Biochemist: The site on this CP12 domain-containing protein sets charged side chains, many of them acidic, beside hydrophobic ones. How does a minibinder suit both kinds of chemistry?

The target is: MKTIDEHIQKDQSEIQDAKAQGNDAKVRHLTDEIHSLEEYKDHHPEDKHDPNALELFCDANPDEPECRVYDD

The starting binder, 85 residues long, is: SEIKRLFKQAVKVLANLDSEGIAIRVLNLLEKAARLAGSSEARSRISSLRSMVKGFGGDSEAFIVYELDIIRRMMAILAILRAQQ

Predicted starting complex, target first:
């Protein structure tokens, strides 16, 4: 399992390549993902794991019904 | 009751969204719920998202780049179906 910092670094590298290729859609998606990962890191400073897409979504949208159900 | 069961199952599967295969499993569950709900809007959104996911051709790197957009669109479909209950 990679860490959240490794994920951010990979995304930062990929965004540079996407910009050089003129791939605006990929730049937009990577920018959004970096922002989401940085916010997750801010909210969870002791947690170094790489969050999955649901964890990122729920961190940004804590009031969503699918995010408020306790898991066990 | 069946629609609620499908919602719970879809959310459980999408919590582990890491591949085209898992995304297709979620979309199949949402399609079943949309058919039971009679929601042509949800079915249209499911069809569009299924086409996007399949367009990656099993390329895991492409899937990962768009994963947040995919989960946001899946959650929007759930919200539509929930509002129609």
């Amino acid at each position: 399992m990679k860490t959240i910092d490794e994920h951010i670094q990979k995304d930062q590298s990929e965004i540079q390549d996407a910009k050089a290729q003129g791939n605006d859609a990929k730049v937009r998606h990577l920018t959004d993902e970096i922002h989401s990962l940085e916010e997750y890191k801010d909210h969870h400073p002791e947690d170094k794991h790489d969050p999955n897409a649901l964890e990122l979504f729920c961190d940004a949208n804590p009031d969503e019904p699918e995010c408020r159900v306790y898991d066990d | 009751s069946e629609i609620k069961r499908l919602f719970k199952q879809a959310v459980k599967v999408l919590a582990n969204l890491d591949s085209e295969g898992i995304a297709i499993r979620v979309l199949n569950l949402l399609e079943k719920a949309a058919r039971l709900a009679g929601s042509s809007e949800a079915r249209s959104r499911i069809s569009s998202l299924r086409s996007m996911v399949k367009g990656f051709g099993g390329d895991s790197e492409a899937f990962i780049v768009y994963e947040l957009d995919i989960i946001r669109r899946m959650m929007a479909i759930l919200a539509i179906l929930r509002a129609q209950q």

Structural biologist: We can compare variants, each against the working design, meaning the best so far. All the structures and binding outcomes here come from computation, not measurement.

Biochemist: Is binding diminished when the binder's Phe7 goes to Arg?

Structural biologist: No, it is predicted to be undiminished. Phe7, on helix 1, has no steady target contact. Arg forms a salt bridge with target Glu66, and binder Arg82 gains one with target Glu64. These bring no evident advantage, so Phe stays.

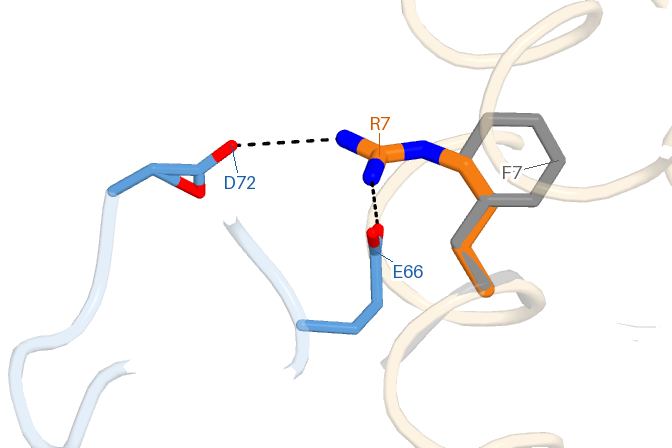
Phe7 to Arg near target Glu66 and Asp72, with the old side chain gray, the new one orange and target residues blue. These views use one predicted model apiece and draw its polar contacts as dashes; the text goes by what most predictions agree on, which may be fewer bonds.

Biochemist: Should I expect Ile64 to Arg to boost binding?

Structural biologist: Yes, a large boost is predicted. Ile64, on helix 4, only grazes target Glu33. Arg forms salt bridges with the target's Asp11, Glu14 and Glu33, hydrogen-bonds to His7 and packs against Met1 and Lys10. A long cationic side chain suits that acidic cluster, which presumably outweighs the like charge of Lys10 and binder Glu67's lost packing against target Ala53. Arg64 enters the working design.

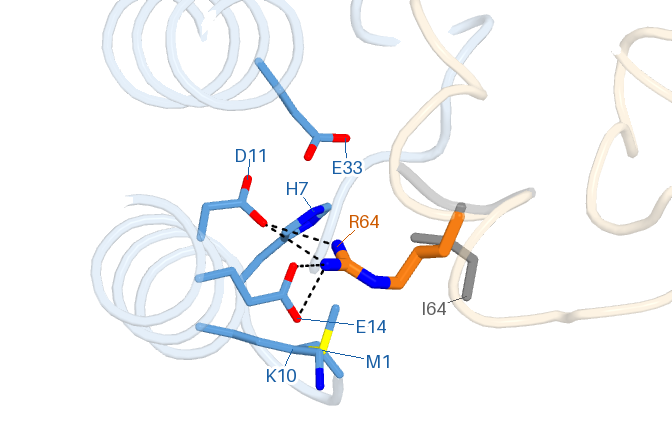
Ile64 to Arg among target Met1, His7, Lys10, Asp11, Glu14 and Glu33.

Biochemist: On that background, rate Phe7 to Arg as positive, negative or null for affinity.

Structural biologist: Null, by prediction. Where Phe has no lasting contact, Arg now merely brushes target Glu66. It is not kept.

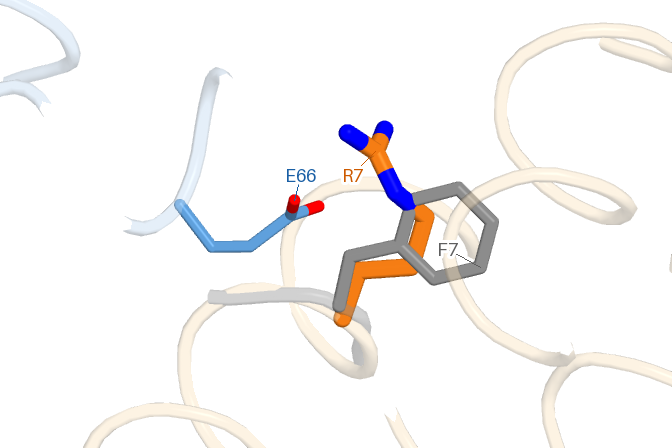
Phe7 to Arg beside target Glu66.

Biochemist: Is binding diminished in the Asp69 to Glu variant?

Structural biologist: No, it is expected to hold. Either acid rests against target His29 from helix 4, so the extra methylene seems to add nothing. Asp stays.

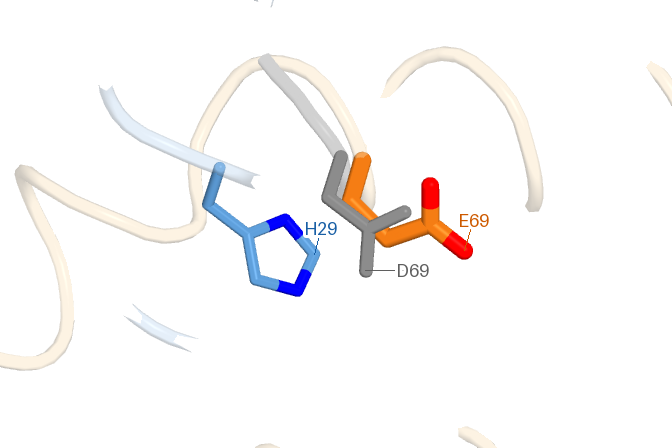
Asp69 to Glu beside target His29.

Biochemist: Should I expect a boost from Met75 to Val?

Structural biologist: No, expect a steep decline. Met75, on helix 4, lies against target Phe57 and Glu66, whereas the Val variant cannot be placed reliably on the target. A short, branched side chain may lack the reach, and it is also less suited to a helix.

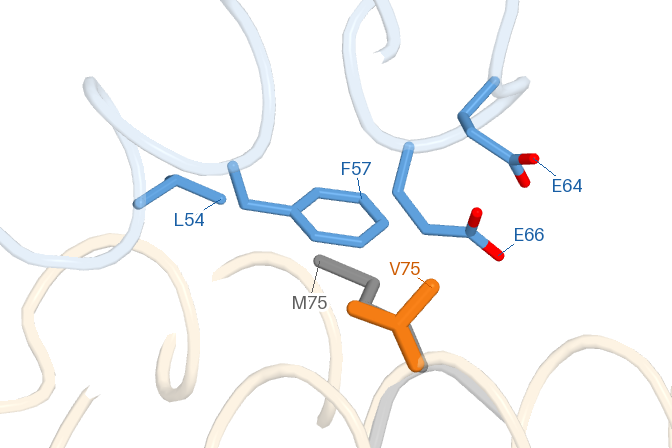
Met75 to Val, laid onto the earlier design's pose, with target Leu54, Phe57, Glu64 and Glu66.

Biochemist: How would you rate Arg82 to Met for affinity?

Structural biologist: Strongly negative, as modelled. Arg82, on helix 4, packs against target Pro65 and pairs with target Glu66. With Met, no dependable binding arrangement emerges. I infer that the positive charge matters beside this acidic stretch.

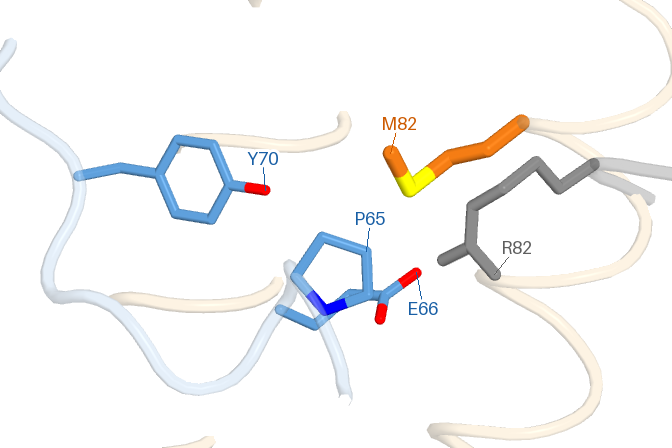
Arg82 to Met with target Pro65, Glu66 and Tyr70.

Biochemist: Does Arg72 to Lys diminish binding?

Structural biologist: No, predicted binding is about the same. Arg72, on helix 4, forms a salt bridge with target Asp32 and leans on target Phe57. Lys keeps the packing and the charge but loses the bridge, so that particular pairing looks dispensable. The working design retains Arg.

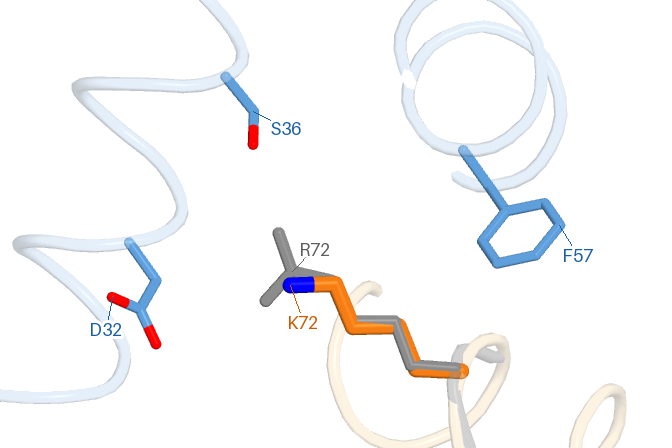
Arg72 to Lys with target Asp32, Ser36 and Phe57.

Biochemist: Should Leu68 to Val boost binding?

Structural biologist: No, a large decline is expected. From helix 4, Leu68 lightly touches the target's Asp32, Glu33, Ser36, Ala53, Leu56 and Phe57. Val packs only against Glu33, although binder Ile71 gains contact with target Phe57. Leucine's light contacts probably add up, filling a space that Val cannot span.

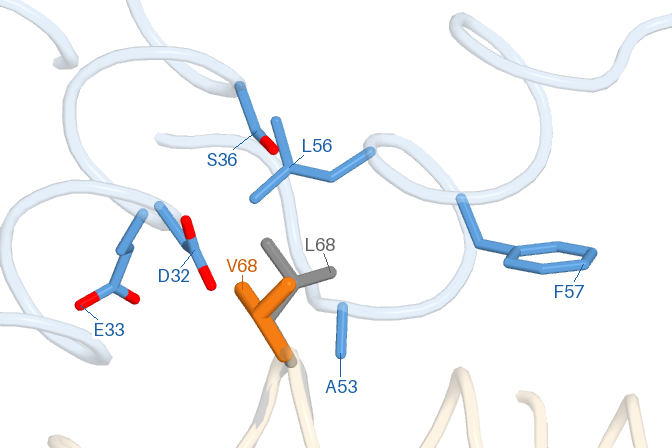
Leu68 to Val among target Asp32, Glu33, Ser36, Ala53, Leu56 and Phe57.

Biochemist: Is Leu14 to Pro positive, negative or null?

Structural biologist: Negative, by a wide computed margin. Leu14, on helix 1, meets target Leu54, and the Pro variant has no trustworthy bound structure. Proline lacks the backbone amide hydrogen that a helix uses, so it may distort the binder as well as remove a hydrophobic contact.

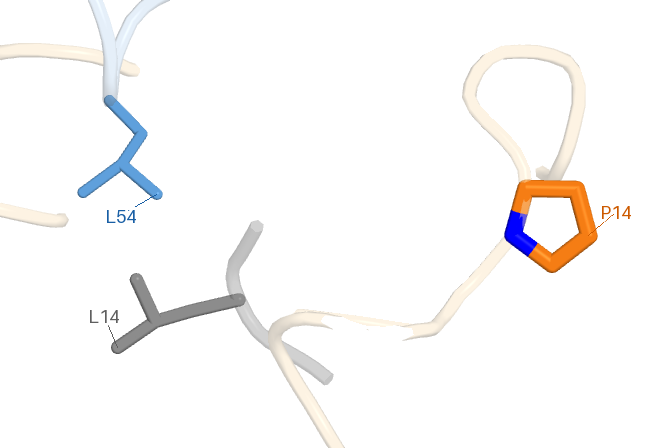
Leu14 to Pro, laid onto the earlier design's pose, beside target Leu54.

Biochemist: Is binding diminished with Glu67 to Asp?

Structural biologist: No, it is modelled as undiminished. Glu67, on helix 4, skims target Ala53. Asp packs against it but comes near the like charge of target Glu33. Meanwhile binder Val11 and Leu68 gain packing against target Tyr70 and Phe57, respectively. Gains and repulsion may cancel, and Glu stays.

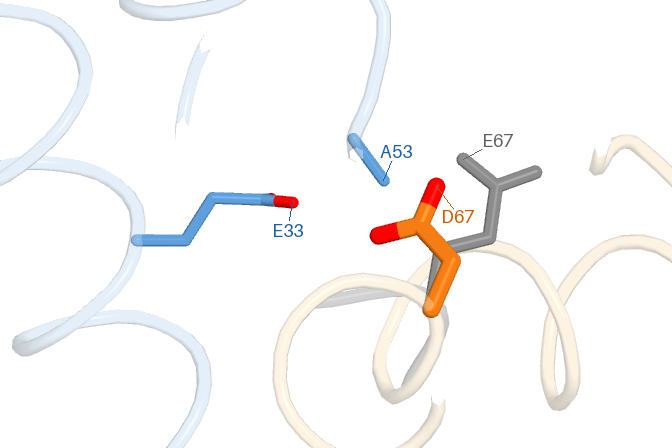
Glu67 to Asp with target Glu33 and Ala53.

Biochemist: Should I expect Leu78 to Met to strengthen binding?

Structural biologist: Yes, a gain is predicted. Both residues pack against target Glu66 from helix 4, but with Met, binder Ala15 on helix 1 gains a backbone hydrogen bond to target Asn52. Flexible methionine may let the binder settle differently, though the local contact does not explain the gain. Met78 is carried forward.

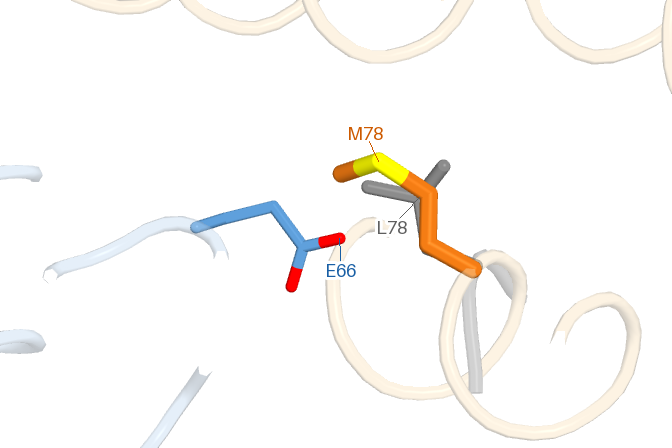
Leu78 to Met beside target Glu66.

Biochemist: Rate Arg64 to Gln for affinity.

Structural biologist: Sharply negative, the prediction says. The salt bridges to target Asp11, Glu14 and Glu33 disappear, along with the hydrogen bond to His7, and Gln hardly reaches target Lys10 and Glu33. Since Ile also fares far worse than Arg, this position appears to need charge and length, beyond polarity alone.

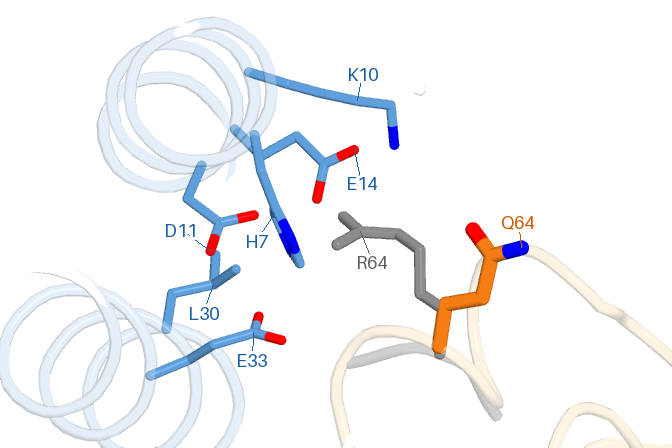
Arg64 to Gln among target His7, Lys10, Asp11, Glu14, Leu30 and Glu33.

Biochemist: Does the Val11 to Ile mutation diminish binding?

Structural biologist: No, little change is expected. Both side chains sit against target Glu66 from helix 1, and the added carbon finds no new partner. Val stays.

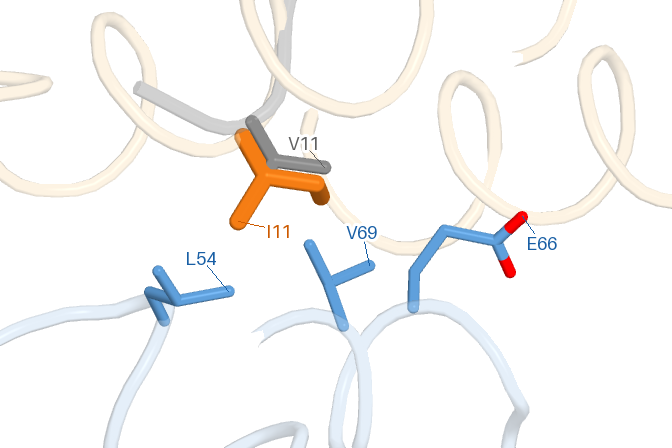
Val11 to Ile with target Leu54, Glu66 and Val69.

Biochemist: Should I expect Ile71 to Thr to boost binding?

Structural biologist: Yes, computed binding improves. Ile71, on helix 4, contacts target Ala53, Leu54 and Phe57. Thr keeps the first two and gives up Phe57, while binder Leu68 now packs against target Ala53 and Leu56. The smaller residue plausibly lets its neighbour seat more closely. Thr71 joins the working design.

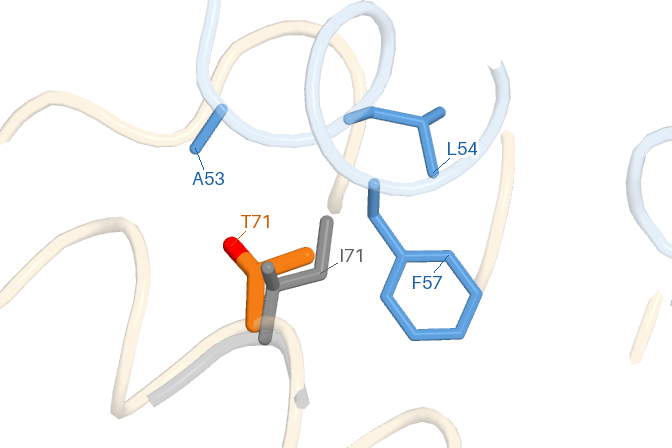
Ile71 to Thr with target Ala53, Leu54 and Phe57.

Biochemist: Positive, negative or null for Leu14 to His?

Structural biologist: Predicted to be strongly negative. Leu14 by now only grazes target Leu54, and His packs against it. Binder Glu61 also gains a salt bridge to target Lys10, and binder Thr71 reaches target Phe57. However, the binder's Leu68 loses its packing against target Ala53 and Leu56, and its Arg72 loses a hydrogen bond to target Ser36. The polar ring may shift the binder away from more valuable contacts.

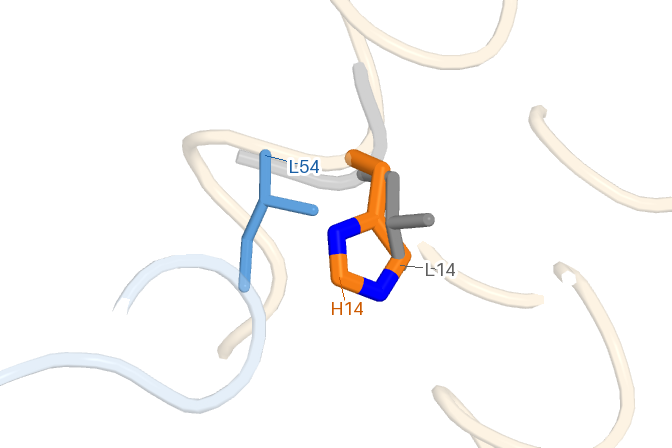
Leu14 to His beside target Leu54.

Biochemist: Is binding diminished in the Arg72 to Leu variant?

Structural biologist: Yes, greatly diminished in the prediction. Leu still rests on target Phe57 but loses the salt bridge to Asp32 and the hydrogen bond to Ser36. Because Lys is tolerated without that bridge, the likely requirement is a long, positively charged side chain.

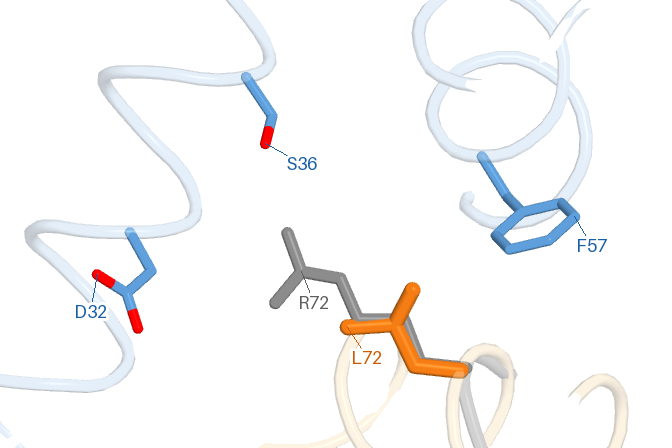
Arg72 to Leu with target Asp32, Ser36 and Phe57.

Biochemist: Which design comes out best overall?

Structural biologist: The one combining Ile64 to Arg, Leu78 to Met and Ile71 to Thr. It is predicted to bind far better than the start, with a confidently modelled interface.

Its sequence is: SEIKRLFKQAVKVLANLDSEGIAIRVLNLLEKAARLAGSSEARSRISSLRSMVKGFGGDSEAFRVYELDITRRMMAIMAILRAQQ

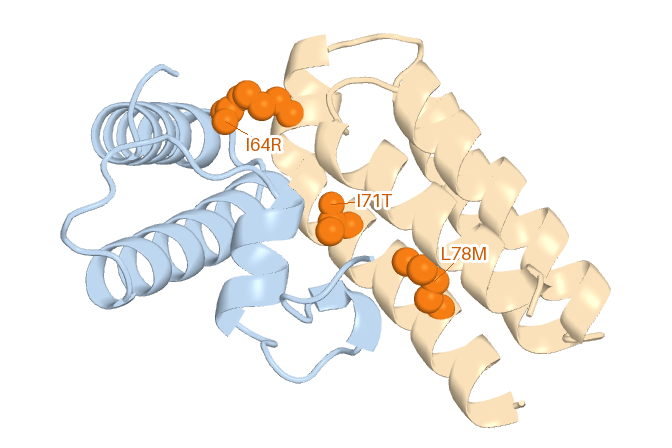
The final complex, with the target pale blue, the binder pale orange and side chains that differ from the start as orange spheres.

Biochemist: So what does this target want from a binder?

Structural biologist: The predictions favor an interface carried mainly by helix 4, with positive charges facing the target's acids: Arg64 at Asp11, Glu14 and Glu33, Arg82 at Glu64 and Glu66, and Arg or Lys at 72, by Asp32 and Phe57. Against the target's hydrophobic patch of Ala53, Leu54, Leu56 and Phe57, they favor Leu68, a compact Thr71 and a long Met75, supported by Leu14 from helix 1. Met is also preferred to Leu at binder position 78.

The tested swaps at binder positions 7, 11, 67 and 69 make little predicted difference. The changes to avoid are removing the charge at 64, 72 or 82, shortening 68 or 75 to Val, and placing Pro or His at 14.